Biochemist: What is the target, and where does the binder sit?

Structural biologist: It is a single-stranded DNA-binding protein from Gammaproteobacteria. The site is mostly beta strands, with exposed aromatic side chains among polar and charged ones. All structures here are predicted, and every verdict on binding is computed from them rather than measured.

Biochemist: The target sequence is: MARGINKVILIGNVGADPKINATQGGSSVANVRLATSESWKDKQSGQTQERTEWHNLVFFGRVADVIRDYVMKGSKIYVEGRLQTRKWQDQGGADRYSTEVVCNEMQILSGGRQNQNQGQSTQGQPQQQQPQQANGNQPAYNQGPPINPNDQGMDMPYEFG

The starting minibinder, which receives all the substitutions, is: MKYEFTKYGDILSLIIEIDGVPFDVYVFPNEKKGYYELEAIPDEDEISEELAKKVYKILKEIREEVIERYGEDYKDIIMSIANYKDLR

Predicted structure:
Amino acid sequence: MARGINKVILIGNVGADPKINATQGGSSVANVRLATSESWKDKQSGQTQERTEWHNLVFFGRVADVIRDYVMKGSKIYVEGRLQTRKWQDQGGADRYSTEVVCNEMQILSGGRQNQNQGQSTQGQPQQQQPQQANGNQPAYNQGPPINPNDQGMDMPYEFG
Amino acid sequence: MKYEFTKYGDILSLIIEIDGVPFDVYVFPNEKKGYYELEAIPDEDEISEELAKKVYKILKEIREEVIERYGEDYKDIIMSIANYKDLR
């Protein structure tokens, strides 16, 4: 019988270029460090507190291929997955635990090289200065009306996970 | 058995540390060619030839244990180290 739910939903920024292991046979594994940040006002001190939590994400297969092609440091992405903890021993023989999110869904919210949802053909895209590297240049300004549910820059939207 | 694998579908994974360098190790299917790949991914951008030789010895041990534990479907595993140019 099944017991419990193991589900993780995150929106955050990619902290370093993804680590991609793409073999010549077409299999891919992507490792992504994702930062989620929150801030609040400490009632005792009156100071704004900020906390960044780092998450280790792993992707396999086609989603990893999309990450290889479109995701870079600074990209904002939505992911869904589950927690998995691997036990290992370090050089001194101490037990270590590494927890990762094994992801099965990803959407680029902003900051990808071309920020392509697959239904976003490049209509209206200027063709000259086409930058070939994924350097975060805003050639993605060929996006028309907002496509994602959160209209980046909206204050306090209800995000849908 | 010497290695503890975490299994996710057809993918096996573990972490090993060799000479102070952690490696993510994955065994995954090559859907186009019908065999499996065993890849070690270092936590650093490049590794020395000396470290790579040590890693390949460990990968051979892992390959044998995967075959013994999970069967002959894994007999044709191809081993590699990510970000290491001088393979073989």

The first design changes tyrosine 8 to leucine and glutamate 44 to leucine. Tyr8 rests against target Phe60 and Val102, while Glu44 has no steady contact. Which binds more tightly, this or the start?

Structural biologist: The start, by a wide predicted margin. The variant cannot be placed reliably on the target. Losing the broad tyrosine ring is the likelier cause, though the substitutions aren't separated.

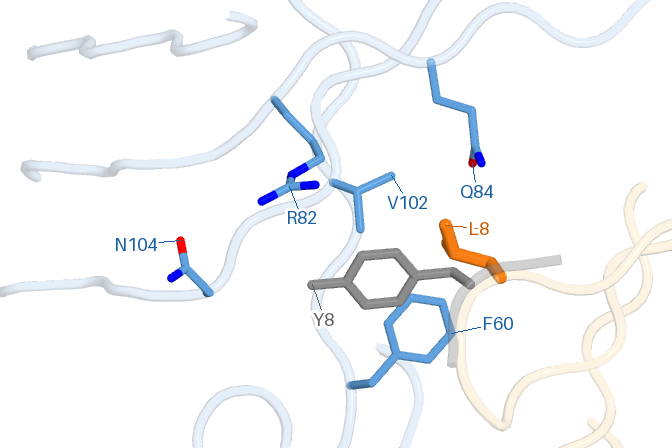
Tyrosine 8 to leucine, overlaid on the earlier pose near target Phe60 and Val102, with the old side chain gray, the new orange and target residues blue. Only one of the repeated predictions is pictured each time, with dashes for its possible hydrogen bonds; the text counts only contacts that most of the models share.

Biochemist: Next, glutamate 4 to alanine and tyrosine 26 to valine. Glu4 has no lasting contact; Tyr26 lies against target Val29 and Phe60. Is binding preserved?

Structural biologist: No, predicted binding falls sharply, and no convincing pose emerges. Valine is probably too short to cover that hydrophobic patch.

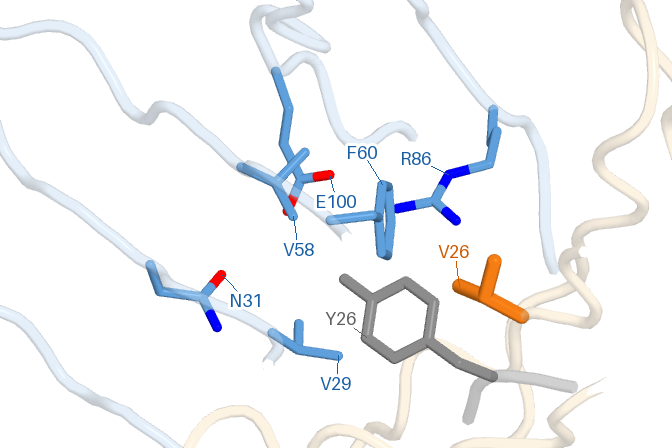
Tyrosine 26 to valine, near target Val29, Val58 and Phe60.

Biochemist: What do glutamate 17 to arginine and glutamate 39 to arginine do to the complex? Glu17 meets target Trp88 and Asp90 and hydrogen-bonds to Gln91's backbone; Glu39 grazes target Asn21 and Thr23.

Structural biologist: They weaken it in the prediction, leaving the pose uncertain. Long, positive side chains may suit a DNA-binding surface poorly, but either could be responsible.

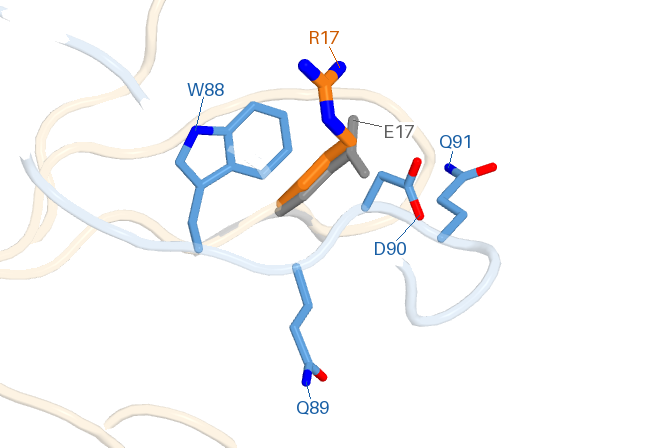
Glutamate 17 to arginine, near target Trp88, Asp90 and Gln91.

Biochemist: Would you expect glycine 20 to leucine and glutamate 44 to aspartate to help? Gly20's backbone hydrogen-bonds to target Gln91; Glu44 has no regular partner.

Structural biologist: No, predicted engagement seems unaffected. Leu20 keeps the bond, which needs no particular side chain, and Asp44 only brushes target Lys19.

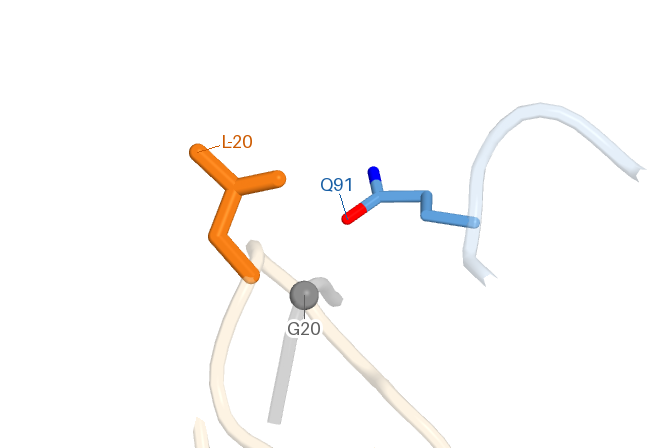
Glycine 20 to leucine, beside target Gln91.

Biochemist: Take tyrosine 26 to tryptophan, over target Val29 and Phe60, with asparagine 30 to histidine, where Asn30 touches target Gly25. Is the binder less effective?

Structural biologist: Yes, it is predicted to be, and its position becomes uncertain. Both replacements are bulkier, so either might crowd the interface.

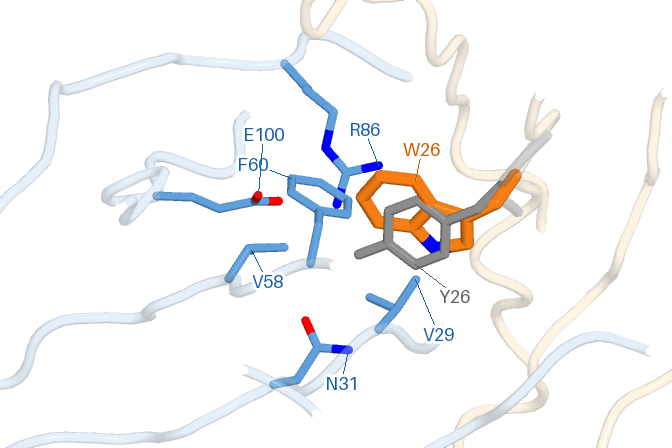
Tyrosine 26 to tryptophan, near target Val29, Val58 and Phe60.

Biochemist: Now tyrosine 26 to phenylalanine, at that same patch, and glutamate 39 to serine, where Glu39 skims target Asn21 and Thr23. How does this compare with the start?

Structural biologist: They look equivalent in the prediction. The pose shifts, with Phe26 against target Val58 and Phe60 and Ser39 just reaching Thr23. Binder Ser13 gains a hydrogen bond to target Gln84, while Glu17 leaves target Trp88. The six-membered ring at 26 seems to matter more than its hydroxyl.

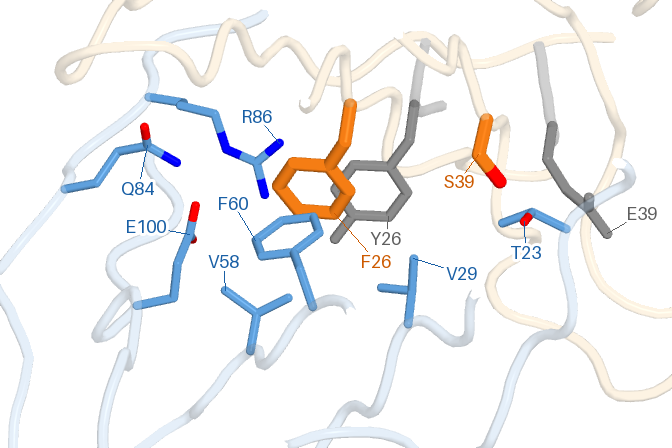
Tyrosine 26 to phenylalanine and glutamate 39 to serine, near target Thr23, Val58 and Phe60.

Biochemist: Ser13 only grazes target Arg86 in the starting design. Is binding preserved with serine 13 to asparagine?

Structural biologist: No, predicted binding drops, with no dependable pose. So slight a contact doesn't explain that; perhaps the strand has little room for a larger side chain.

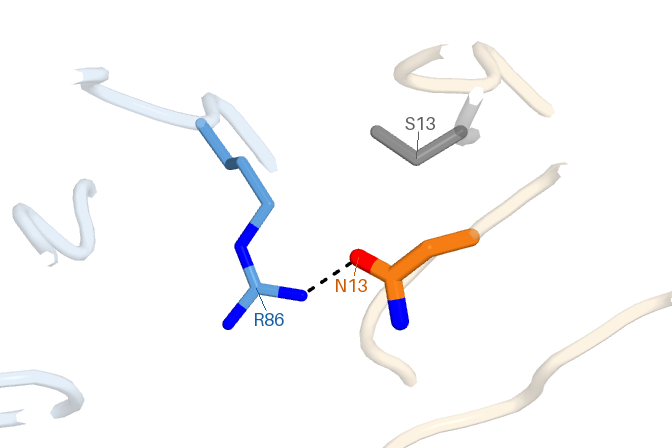
Serine 13 to asparagine, beside target Arg86.

Biochemist: What about leucine 14 to phenylalanine with glutamate 17 to alanine? Leu14 brushes target Arg86, and Glu17 contacts target Trp88, Asp90 and Gln91. What happens to the complex's strength?

Structural biologist: Nothing notable is predicted. Phe14 stays marginal, and Ala17 keeps only Trp88. Elsewhere, binder Ser13 bonds to target Gln84, but binder Asp24 nears the like-charged target Glu100. The carboxylate at 17 appears dispensable.

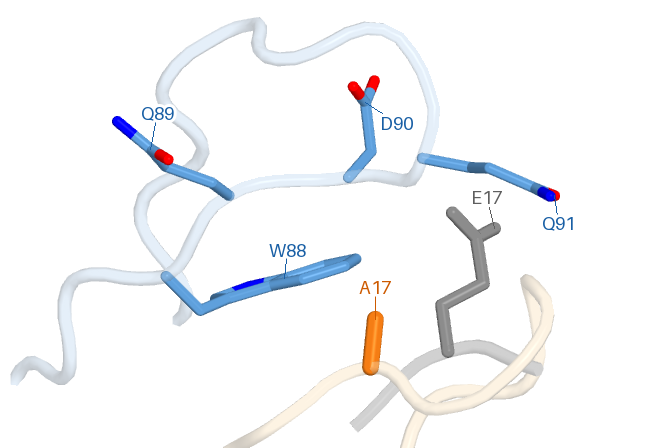
Glutamate 17 to alanine, near target Trp88, Asp90 and Gln91.

Biochemist: Would glutamate 17 to isoleucine, at that same spot, help alongside lysine 85 to aspartate? Binder Lys85 has no steady contact.

Structural biologist: Yes, the pair should help, by the prediction, and this becomes the best design so far. Ile17 rests on target Trp88 and Asp90, while Asp85 finds no partner. The pose shifts, bringing binder Tyr8 onto target Arg86. Isoleucine plausibly suits the tryptophan and removes an acid from beside Asp90, though the charge reversal at 85 may contribute.

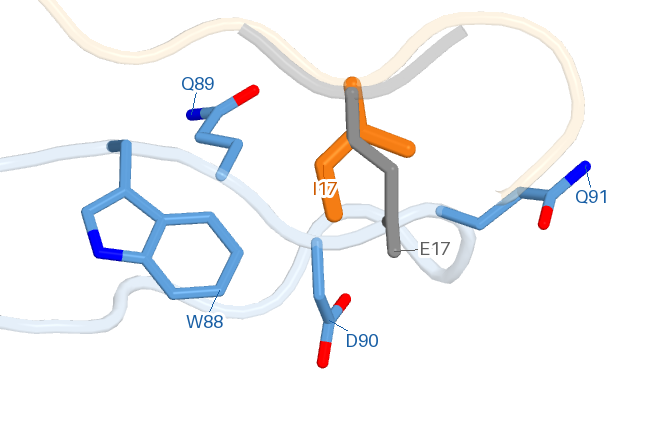
Glutamate 17 to isoleucine near target Trp88 and Asp90, with the old binder overlaid on the new pose.

Biochemist: Keeping both, we add isoleucine 15 to leucine and arginine 88 to asparagine. Ile15 sits against target Arg86 and Trp88; the binder's Arg88 has no lasting contact. Is this less effective?

Structural biologist: Yes, much less in the prediction, with no trustworthy pose. Isoleucine's beta-branched shape favors strands and may fit here in a way leucine cannot, although the other substitution could share the blame.

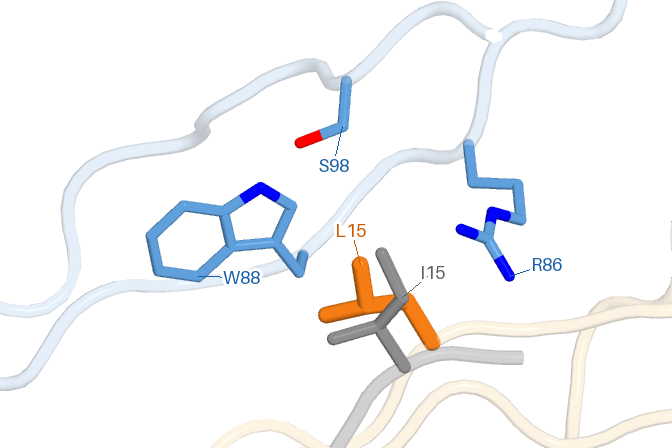
Isoleucine 15 to leucine, near target Arg86, Trp88 and Ser98.

Biochemist: Pro22, in a binder strand, has no steady contact. Compare proline 22 to valine with the best design so far: which binds more tightly?

Structural biologist: The best design so far is predicted to. Val22 only grazes target Trp88. Binder Asp24 and Tyr26 gain hydrogen bonds to target Asn31, but Tyr8 leaves target Arg86 and Glu37 loses target Gly25 and Ser27. Those losses may outweigh the gains.

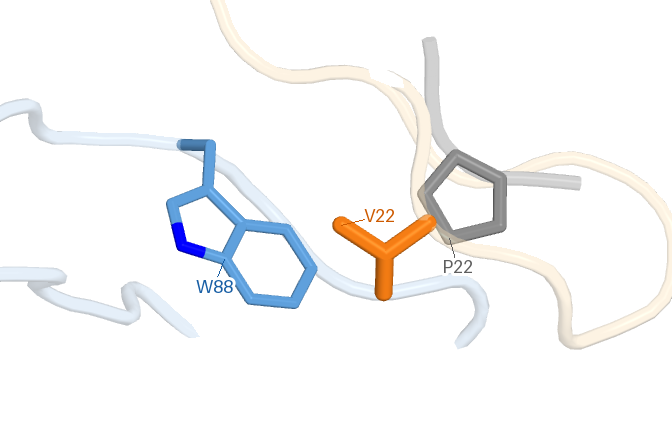
Proline 22 to valine, beside target Trp88.

Biochemist: Glu39 now lies against target Thr23. Is binding preserved with glutamate 39 to leucine?

Structural biologist: Preserved and improved, the prediction says, making this the best design so far. Leu39 covers target Thr23 and Val29. Binder Tyr26 picks up target Arg86, and Tyr8 moves from target Phe60 and Gln84 to Arg82. Leucine probably offers the threonine and valine methyl groups a nonpolar surface that serine is too small to provide.

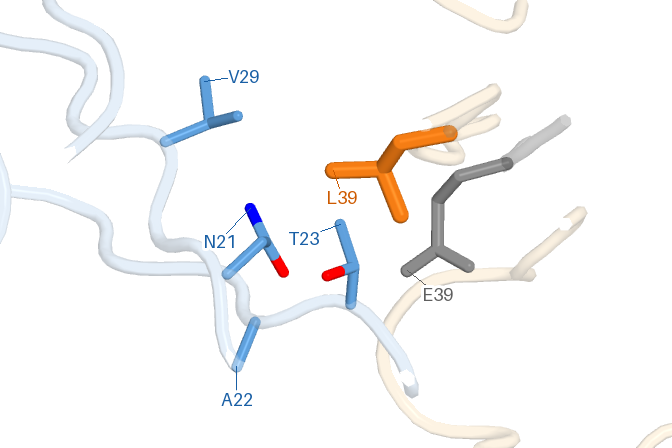
Glutamate 39 to leucine, near target Thr23 and Val29.

Biochemist: With Leu39 retained, what do aspartate 24 to glutamate and alanine 82 to isoleucine do? Asp24 forms a salt bridge with target Arg86; Ala82 touches target Asn21.

Structural biologist: They greatly weaken the modelled complex. Both contacts survive, but Glu24 approaches target Glu100. Binder Tyr26 loses target Val29 and Arg86, and Ile41 loses target Asn21. Repulsion between the acids, crowding by Ile82, or both could be responsible.

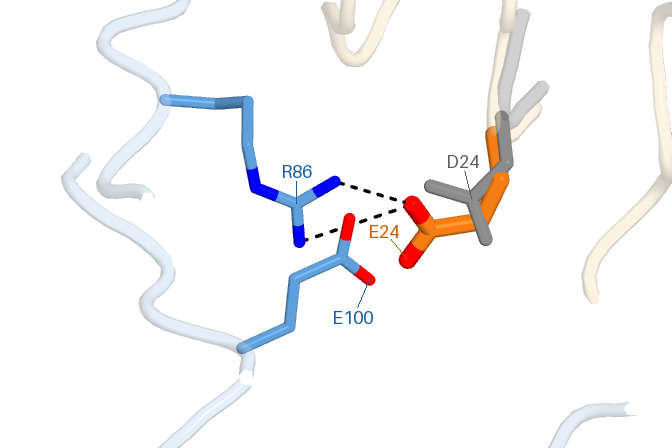
Aspartate 24 to glutamate, near target Arg86 and Glu100.

Biochemist: Would you expect proline 22 to valine to help when paired with methionine 79 to leucine? Pro22 still lacks a partner, and Met79 skims target Gln24.

Structural biologist: Yes, predicted binding improves, and this is now the best design so far. Val22 settles on target Trp88 as binder Ile17 leaves it. Leu79's backbone hydrogen-bonds to target Gln24, and Gly20's to target Gln91. Valine alone was unfavorable earlier, so the gain may come from Leu79, or Val22 may need Leu79 or Leu39 present.

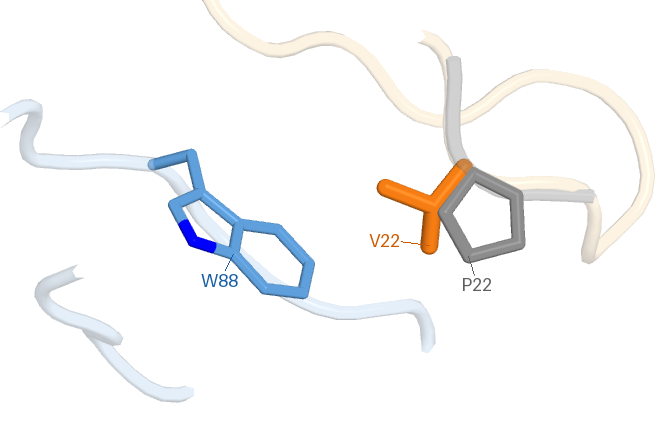
Proline 22 to valine in this design, beside target Trp88.

Biochemist: On that background, consider glutamate 37 to methionine and isoleucine 78 to arginine. Glu37 hydrogen-bonds to target Thr23, Ser27 and Gly25's backbone; Ile78 brushes target Gln24. Is the binder less effective?

Structural biologist: Yes, far less, as modelled. The pose shifts, Met37 merely leans on Thr23, and Arg78 has no steady contact. Methionine cannot replace the carboxylate's hydrogen bonds to this turn, which is the likeliest explanation, though not an isolated one.

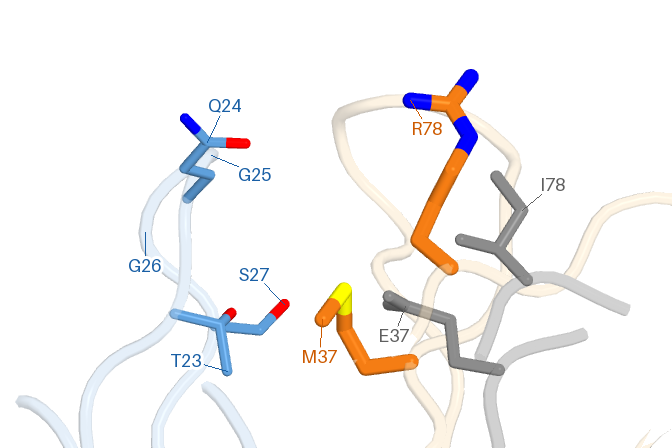
Glutamate 37 to methionine and isoleucine 78 to arginine, near target Thr23, Gln24, Gly25 and Ser27.

Biochemist: Arg69, in a binder helix, makes no steady contact. Which binds more tightly, arginine 69 to glutamate or the best design so far?

Structural biologist: Neither; the predictions look alike. Glu69 also stays clear of the target, presumably too far away for its charge to matter.

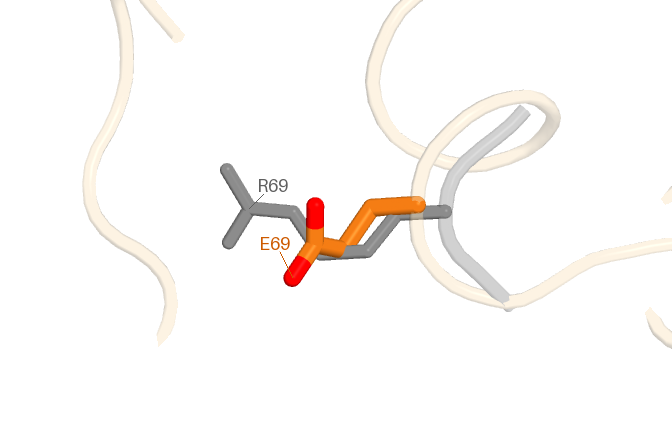
Arginine 69 to glutamate, with no target residue close enough to draw.

Biochemist: Is binding preserved with isoleucine 15 to glutamine and glutamate 31 to glutamine? Ile15 lies against target Arg86 and Trp88. Glu31 touches target Gly61 and engages Arg62 through a salt bridge and a hydrogen bond to its backbone.

Structural biologist: No, predicted binding is greatly reduced. Gln15 keeps its neighbors and even adds hydrogen bonds to target Trp88 and Ser98, while Gln31 retains only the bond to Arg62's backbone. Binder Ile17, Gly20 and Tyr26 also lose contacts. The new bonds apparently cannot repay the lost charge pairing, the loss of isoleucine, or both.

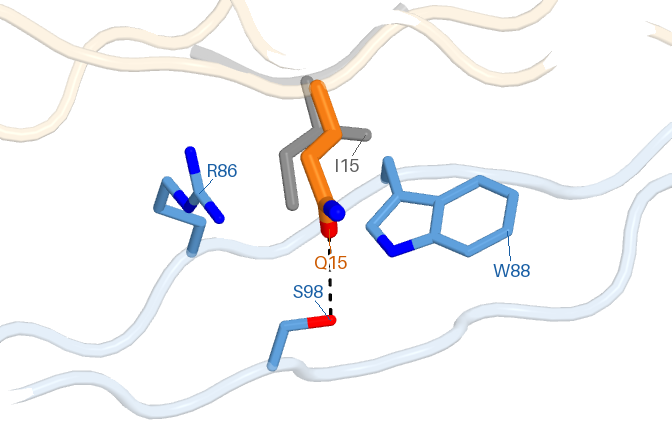
Isoleucine 15 to glutamine, near target Arg86, Trp88 and Ser98.

Biochemist: Which design is best overall?

Structural biologist: The one carrying Ile17, Val22, Leu39, Leu79 and Asp85. It has a confidently modelled interface and far better predicted binding than the start.

Its sequence is: MKYEFTKYGDILSLIIIIDGVVFDVYVFPNEKKGYYELLAIPDEDEISEELAKKVYKILKEIREEVIERYGEDYKDIILSIANYDDLR

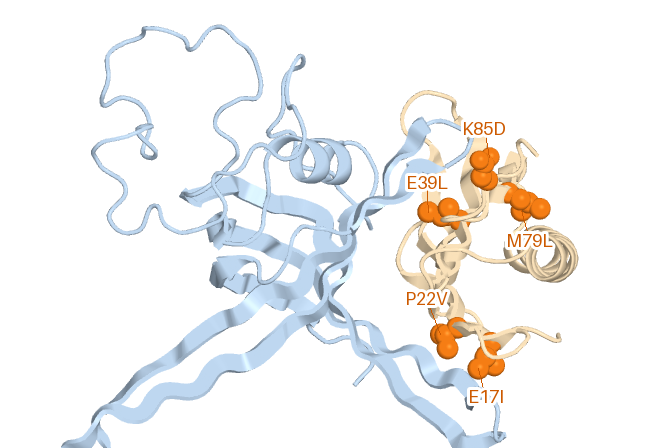
The whole final complex, with the target pale blue, the binder pale orange and side chains that differ from the start as orange spheres.

Biochemist: So what does this target want from a binder?

Structural biologist: The predictions favor nonpolar contacts framed by well-placed acids. Binder position 26 suits tyrosine or phenylalanine over target Val58 and Phe60, with Phe28 alongside and Tyr8 retained. Leucine suits 39, against target Thr23 and Val29. Around the target's Arg86 to Gln91 stretch, the favored set is Ile15, Ile17 and Val22, the valine only in company with Leu39 and Leu79.

They also favor keeping binder Asp24 on target Arg86, Glu31 on target Arg62, and Glu37 bonded to target Thr23, Gly25 and Ser27. Positions 20 and 69 look tolerant.

Avoid asparagine at 13. The other warnings come from paired substitutions, so they are less certain: valine or tryptophan at 26, leucine at 8, leucine or glutamine at 15, arginine at 17 and 39, a longer acid at 24, and neutral replacements at 31 or 37.